Interviewer: How does a binder cover a greasy patch surrounded by charged side chains, most of them positive? That is the problem at this site on the PTS system fructose-specific EIIABC component from unclassified Candidatus Fermentibacteria.

The target sequence is: MNLFDVISPERVMILESASKAGVLRELTNLLTATGIVANPGELERLILEREALMSTGIGLGIAVPHARIAGLSTSCIAFGISPEGIRDYESIDGSPVRIVAMIITGTQRQREYIELLSSLARLFKDESTRERVLSARTTKELWETLMHEQSGLLA

The starting minibinder, 67 residues long, is: MSEEEEEDELIDELARIYLRDFPDYRGSPAFRKLVEQAVYLIAESGGVSEEEVIAKLRRRIERLRRR

Co-folded model of the target and the binder:
Amino acid sequence: MNLFDVISPERVMILESASKAGVLRELTNLLTATGIVANPGELERLILEREALMSTGIGLGIAVPHARIAGLSTSCIAFGISPEGIRDYESIDGSPVRIVAMIITGTQRQREYIELLSSLARLFKDESTRERVLSARTTKELWETLMHEQSGLLA
Amino acid sequence: MSEEEEEDELIDELARIYLRDFPDYRGSPAFRKLVEQAVYLIAESGGVSEEEVIAKLRRRIERLRRR
Repeated sequence: MNLFDVISPERVMILESASKAGVLRELTNLLTATGIVANPGELERLILEREALMSTGIGLGIAVPHARIAGLSTSCIAFGISPEGIRDYESIDGSPVRIVAMIITGTQRQREYIELLSSLARLFKDESTRERVLSARTTKELWETLMHEQSGLLA
Repeated sequence: MSEEEEEDELIDELARIYLRDFPDYRGSPAFRKLVEQAVYLIAESGGVSEEEVIAKLRRRIERLRRR
């Protein structure tokens, strides 16, 4: 499974909130608007409960919040950037989180989650790729940049 | 497929990803944290401890390195 299968132009955004809770709410609302998830409040609760167990701030300015939804037939990612950084998003290396990839999977799709983590790690291991993604000023630019970087990885 | 067979397949996949994708991340806290996220998922879905998943993952990585 590649990132094009789970990210779409409608599920990328430039984050407006400066807080962890605010950006997570923005992303859960984005998923609800696309019809993938019916109840954004319940999704937000699941995400926050998972974050309370172990922060998904993995360093390098990246966080990968995750929830599993019973009955979901398709995995998806809501992808957001905050170039100025989200300072209250705990991260293993202490850097502000600037890229948030919210991963929603069905309860029977554990292989897809692991594959998506691998794809995100490969995409963002290169600092120049992270910088180009963070330079996007519109959702259209963000989507086009992600599509270009992912295509280069497959080549 | 049984739950034990599914768990073993997930551990195998994680071990291959570890060896394939992270030679440039050796010692990186970010890579370690990503592996921790995957270990948590596998343990939760299989109803087993993270320590058990880590032990199986380590053994599988060691076997793959000998090839």

Designer: The binder meets the site with its first two helices. Every structure and binding effect we discuss is a computational prediction, not a measurement.

Interviewer: Take glutamine in place of Glu13, in the binder's first helix. The glutamate forms a salt bridge with target Arg111 and lies near target Glu115. Would binding be any different?

Designer: Yes, it is predicted to be far stronger, and this variant becomes the current lead. Gln13 hydrogen-bonds to the backbone of target Arg111 and rests against that residue and Ile114. Relieving the repulsion from Glu115, together with the added packing, probably outweighs the lost salt bridge.

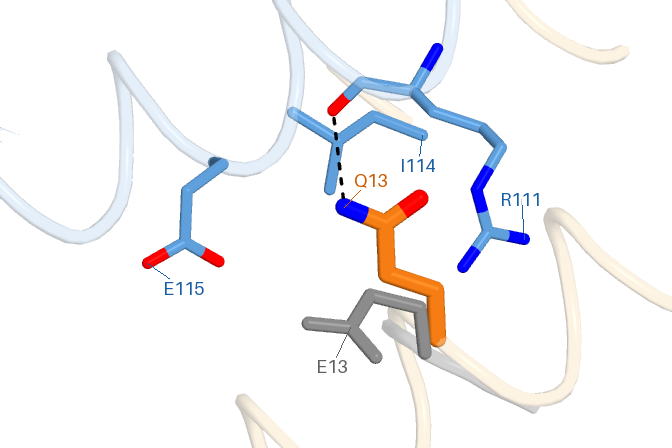
Glutamine in place of Glu13 beside target Arg111, Ile114 and Glu115, with the old side chain gray, the new one orange and target residues blue. In every panel, a dashed line is a polar contact in that particular model; only those that persist from model to model count as bonds in the text.

Interviewer: Now combine proline in place of Tyr25, glycine in place of Pro29 and alanine in place of Tyr40. On the target, Tyr25 contacts Ala121 and Lys125 and hydrogen-bonds to the Ala121 backbone, Pro29 grazes Ile58, and Tyr40 leans on Arg50. Is this variant predicted to bind more strongly?

Designer: No, it appears to bind far more weakly, so the lead stands. Pro25 and Ala40 make no lasting target contact, and Gly29 only brushes target Ile92. Losing both aromatic rings is a plausible cause, though the mutations cannot be judged separately.

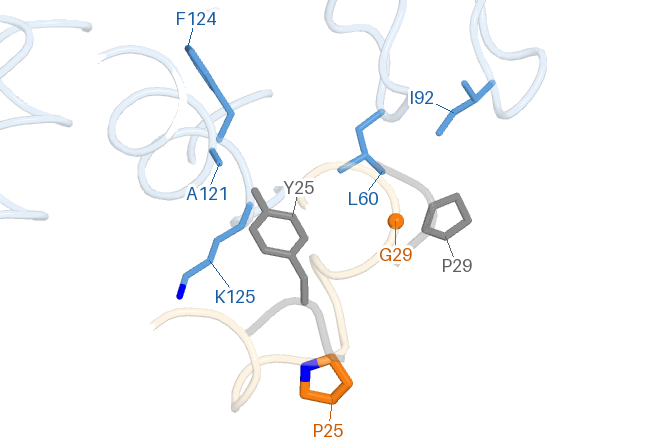
Proline in place of Tyr25 and glycine in place of Pro29, with target Ile92, Ala121 and Lys125.

Interviewer: Binder Ile17 sits against target Ile114 and Ser118. Would serine in place of Ile17 be worth keeping?

Designer: No, predicted binding declines. Serine hardly reaches either residue, and binder Arg20 and Asp21 lose their hydrogen bonds to Ser118. Neighbors add some packing, but apparently too little to replace the larger, nonpolar isoleucine.

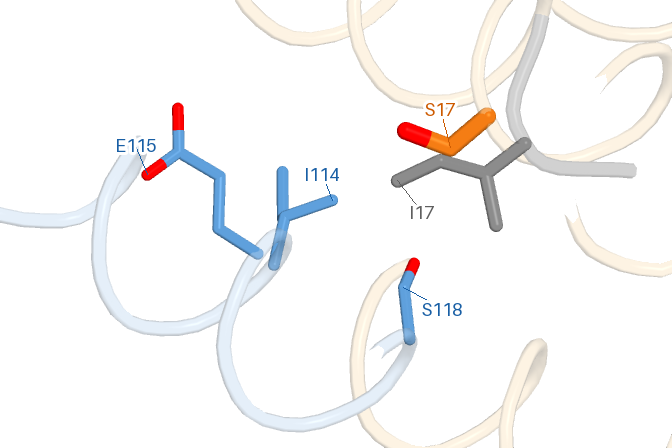
Serine in place of Ile17, with target Ile114, Glu115 and Ser118.

Interviewer: Consider serine in place of Glu9, glycine in place of Pro29 and methionine in place of Leu41. Glu9 pairs with target Arg111, Pro29 grazes target Ile58, and Leu41, in the second helix, contacts target Arg68, Gln110 and Tyr113. Would these change binding?

Designer: Yes, modelled binding is stronger, and all three enter the current lead. Ser9 hydrogen-bonds to Arg111, Gly29 makes only glancing contacts, and Met41 keeps leucine's partners while reaching target Ile114. Binder Gln37 also moves its hydrogen bond from target Arg50 to Tyr113. Methionine's longer reach may help, but no single mutation can take the credit.

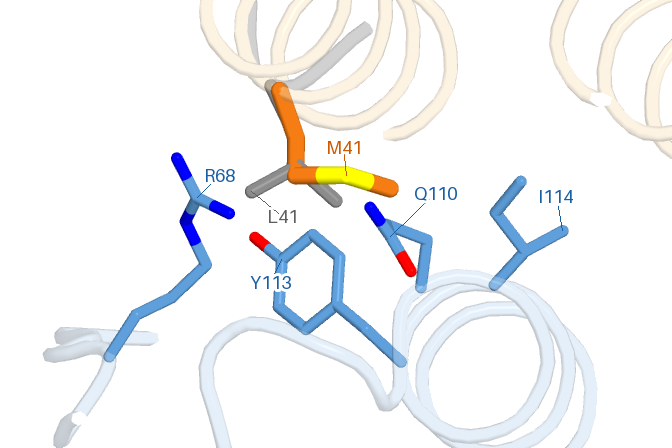
Methionine in place of Leu41, with target Arg68, Gln110, Tyr113 and Ile114.

Interviewer: Binder Gln13 contacts target Arg111 and Ile114, with a hydrogen bond to the arginine's backbone. Is leucine in place of Gln13 predicted to strengthen binding?

Designer: No, it appears comparable, and Gln13 stays. Leucine keeps the packing without the hydrogen bond. That suggests the earlier gain here owes more to packing and removing the negative charge than to that bond.

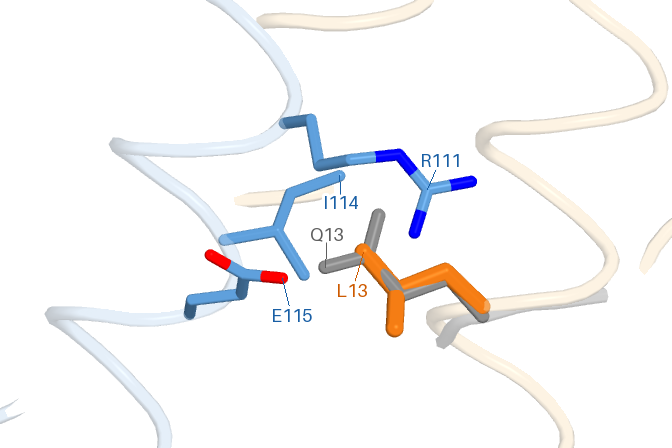
Leucine in place of Gln13, with target Arg111, Ile114 and Glu115.

Interviewer: Leu10, in the binder's first helix, nestles against target Gln110, Arg111 and Ile114. Would glutamate in place of Leu10 be worth adopting?

Designer: No, computed binding falls sharply. Of those partners, Glu10 keeps only Gln110, and it forms no salt bridge with Arg111. This spot seems to want nonpolar contact, which even an arginine can offer along its carbon chain.

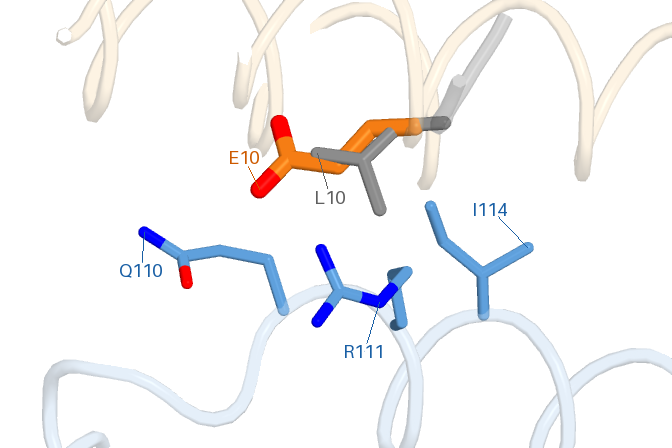
Glutamate in place of Leu10, with target Gln110, Arg111 and Ile114.

Interviewer: Ser45, in the binder's second helix, rests on target Gln110. Would aspartate in place of Ser45 make any difference?

Designer: Yes, binding is predicted to strengthen, so Asp45 joins the current lead. It forms a salt bridge with target Arg68 and a hydrogen bond with Gln110. The acid probably suits this position because it finds polar partners without displacing a large hydrophobic side chain.

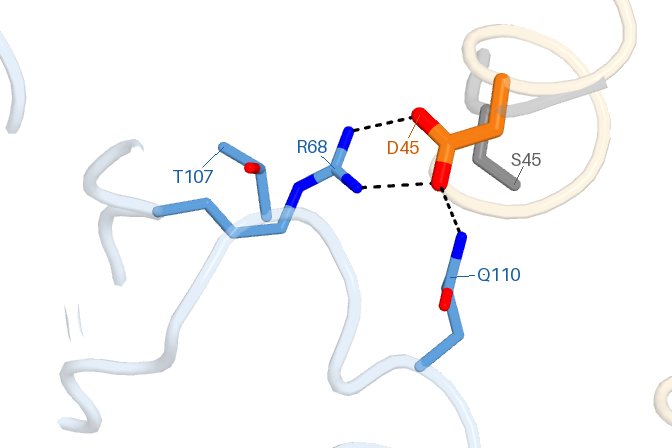
Aspartate in place of Ser45, with target Arg68, Thr107 and Gln110.

Interviewer: What about methionine in place of Leu10, the leucine lying against target Gln110, Arg111 and Ile114? Is stronger binding predicted?

Designer: No, it appears far weaker, and leucine stays. Met10 retains Gln110 and Ile114 but loses Arg111, while binder Tyr25 and Ala30 lose contacts farther away. Being nonpolar is evidently insufficient, and leucine's branched shape may help seat the whole binder.

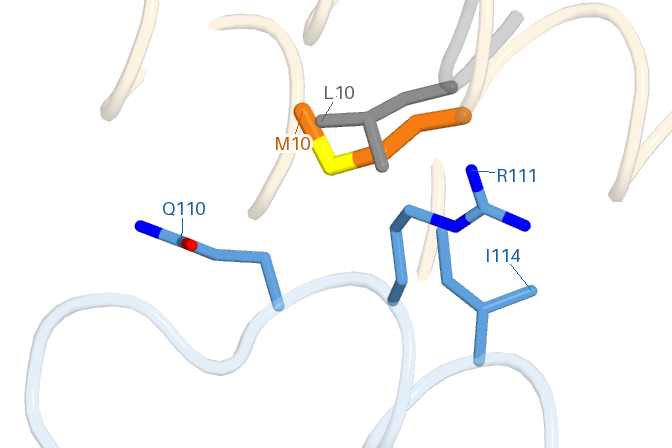
Methionine in place of Leu10, with target Gln110, Arg111 and Ile114.

Interviewer: Gly27 lies in a binder loop, with no persistent target contact. Would isoleucine in place of Gly27 be worth keeping?

Designer: No, expected binding declines. Ile27 finds no steady partner either, while binder Asp24 loses its salt bridge to target Lys125 and binder Tyr25 leaves target Leu60. Glycine allows backbone angles that isoleucine resists, so the mutation may distort the loop and shift its neighbors.

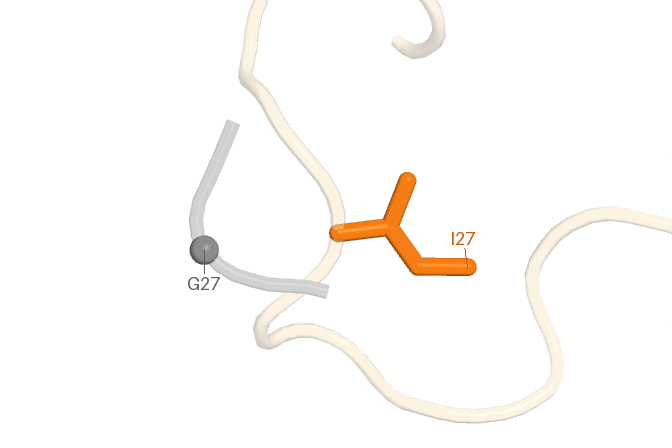
Isoleucine in place of Gly27, with the old binder laid onto the new pose and no target residue close enough to draw.

Interviewer: Take glutamate in place of Arg20, phenylalanine in place of Leu34 and glutamate in place of Met41. On the target, Arg20 hydrogen-bonds to Ser118 near Arg122; Leu34 contacts Ile58, Val64 and Ala121; and Met41 contacts Arg68, Gln110, Tyr113 and Ile114. Would this variant bind differently?

Designer: Yes, far more weakly in the prediction, so none is kept. Glu20 loses steady contact with the target, and Phe34 trades Val64 for target Leu117 and Leu120. Glu41 forms salt bridges with target Arg50 and Arg68 and a hydrogen bond with target His66, but leaves Gln110 and Ile114. The new charge pairs may not repay the disturbed packing, although any of the three mutations could be responsible.

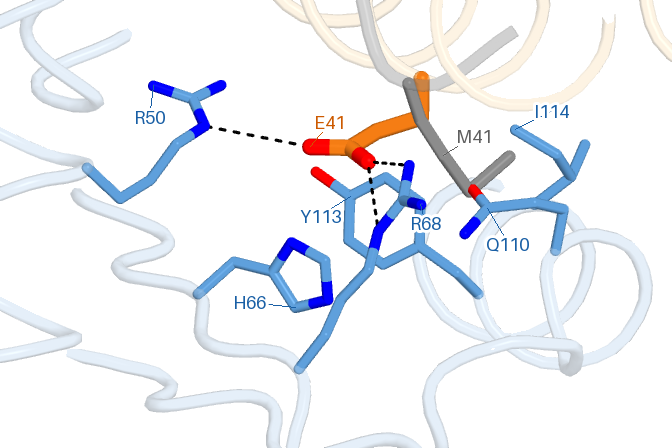
Glutamate in place of Met41, with target Arg50, His66, Arg68 and Tyr113.

Interviewer: Arg58, in the binder's third helix, has no regular contact with the target. Is lysine in place of Arg58 predicted to improve binding?

Designer: No, it appears comparable, and the lead is unchanged. Lysine keeps the positive charge and likewise finds no target partner, so the interface presumably feels little difference.

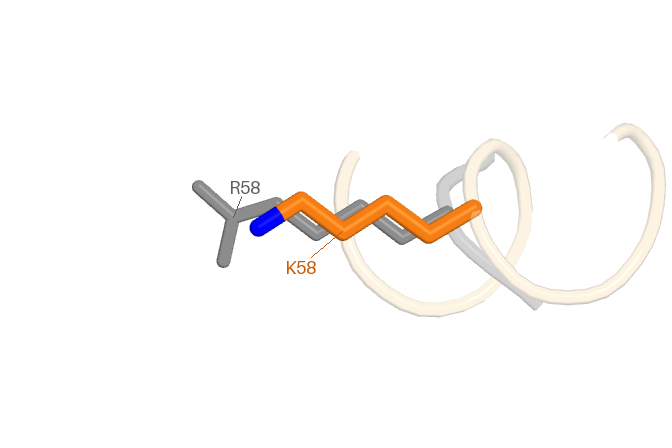
Lysine in place of binder Arg58, with no target residue close enough to draw.

Interviewer: Suppose there is phenylalanine in place of Leu10, where leucine meets target Gln110, Arg111 and Ile114. Is that worth adopting?

Designer: No, predicted binding drops steeply. The ring touches Gln110 and Arg111 but misses Ile114. Glutamate, methionine and phenylalanine each lose part of leucine's contact surface, which points to a demand for shape as well as nonpolar character.

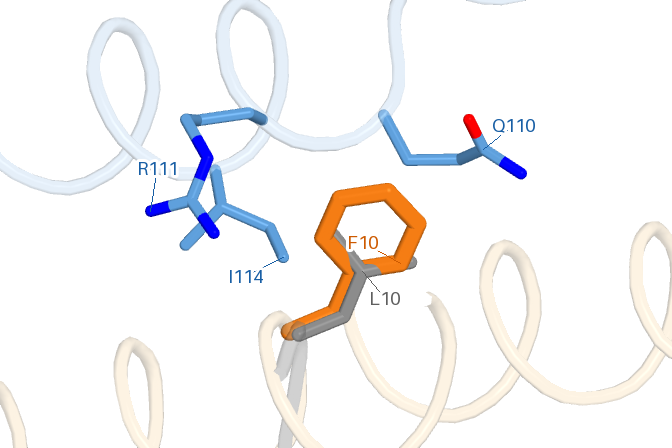
Phenylalanine in place of Leu10, with target Gln110, Arg111 and Ile114.

Interviewer: Asp24, late in the binder's first helix, lies against target Lys125 and forms a salt bridge with it. Would tyrosine in place of Asp24 alter binding?

Designer: Yes, modelled binding weakens, so Asp24 stays. Tyrosine still touches the lysine but cannot pair with its charge, and binder Tyr25 loses its hydrogen bond to that lysine's backbone. The salt bridge probably helps hold this end of the helix in position.

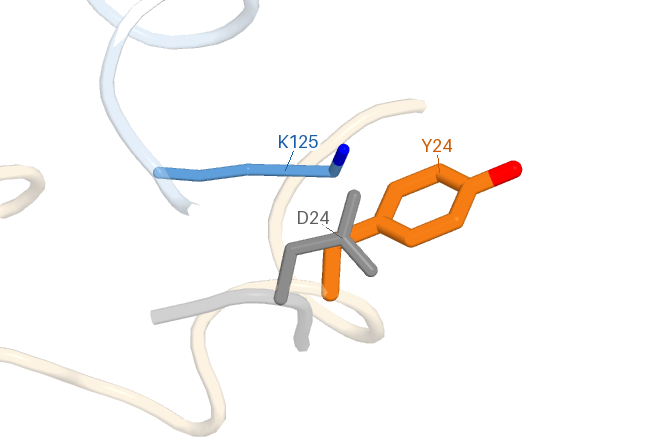
Tyrosine in place of Asp24, with target Lys125.

Interviewer: Glu6, early in the same helix, makes no stable target contact. Is the variant with leucine in place of Glu6 predicted to bind more strongly?

Designer: Yes, it appears to, and it becomes the current lead. Leu6 only brushes target Gln110, so the contacts do not really explain the gain. Removing a charge from this very acidic stretch might steady the helix.

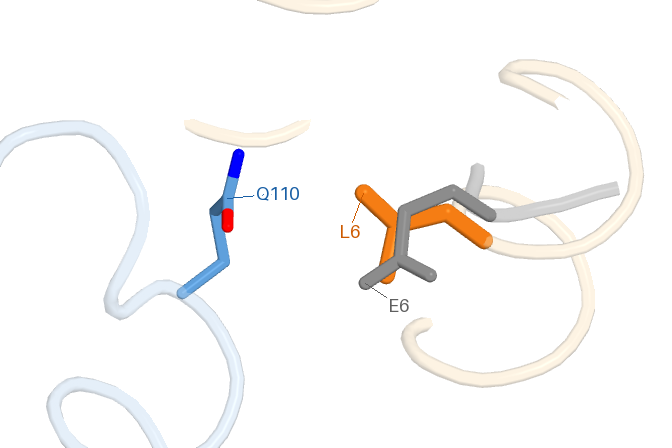
Leucine in place of Glu6, with target Gln110.

Interviewer: On this lead, the binder's loop glycine still has no steady target partner. Would isoleucine in place of Gly27 be worth keeping here?

Designer: No, computed binding declines again. Ile27 now touches target Lys125, but binder Asp24 loses its salt bridge there, and binder Tyr25 loses its hydrogen bond to target Ala121. Both Ile27 variants disturb the same neighbors, consistent with a loop that depends on glycine.

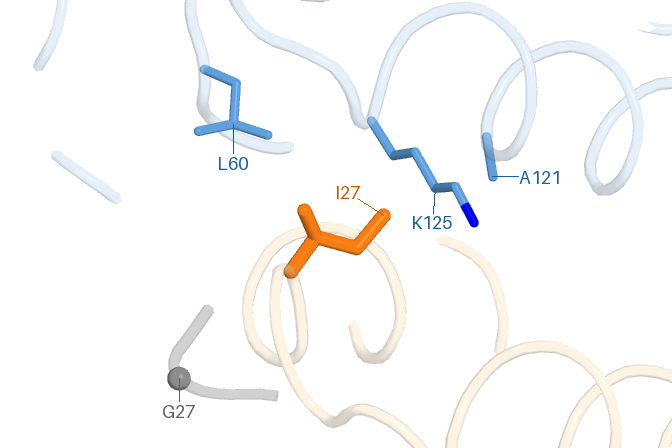
Isoleucine in place of Gly27, with the old binder laid onto the new pose beside target Leu60, Ala121 and Lys125.

Interviewer: Binder Ile17 now rests on target Ser118. Would serine in place of Ile17 change how this lead binds?

Designer: Yes, it is predicted to bind more weakly, so isoleucine stays. Ser17 only skims target Ile114 and Ser118, and binder Asp24 and Tyr25 lose contacts. Binder Asp21 gains a salt bridge with target Arg122, but as before, gains elsewhere seem unable to replace isoleucine's bulk.

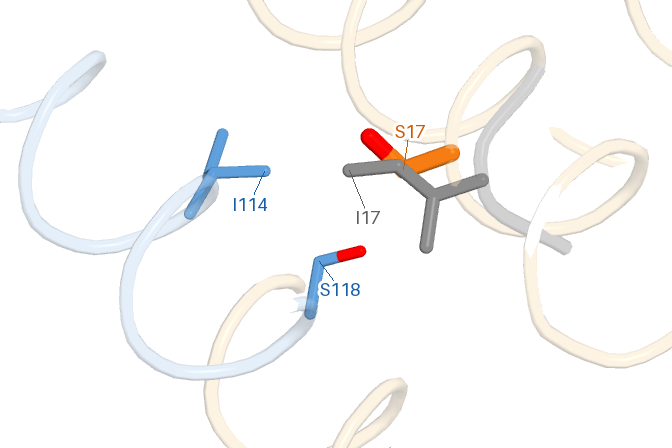
Serine in place of Ile17, with target Ile114 and Ser118.

Interviewer: Which design is best overall?

Designer: The lead carrying Leu6, Ser9, Gln13, Gly29, Met41 and Asp45. It is predicted to bind far better than the starting design, and its interface is modelled with confidence.

Its sequence is: MSEEELEDSLIDQLARIYLRDFPDYRGSGAFRKLVEQAVYMIAEDGGVSEEEVIAKLRRRIERLRRR

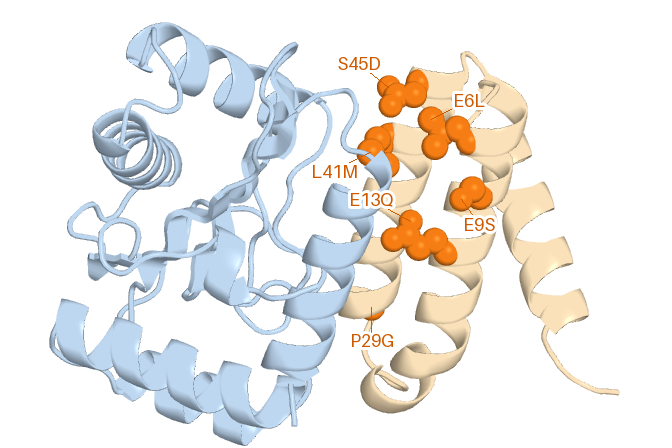
The final complex, with the target pale blue, the binder pale orange and side chains that differ from the start as orange spheres.

Interviewer: So what does this target want from a binder?

Designer: Along the binder's first helix, the predictions favor uncharged side chains that fit against target Arg111, Ile114 and Ser118: leucine at 10, glutamine or leucine at 13, and isoleucine at 17. They also prefer leucine to glutamate at 6, for less certain reasons. The best design adds packing from Tyr25, Leu34 and Met41, though those positions change only alongside others.

At the edges, the predictions favor binder Asp24 paired with target Lys125 and binder Asp45 paired with target Arg68. They argue against replacing Leu10, shrinking Ile17 to serine, putting isoleucine at the loop glycine, or placing an acid at 13 beside target Glu115. A salt bridge appears most useful where it leaves the nonpolar fit intact and brings no like charges together.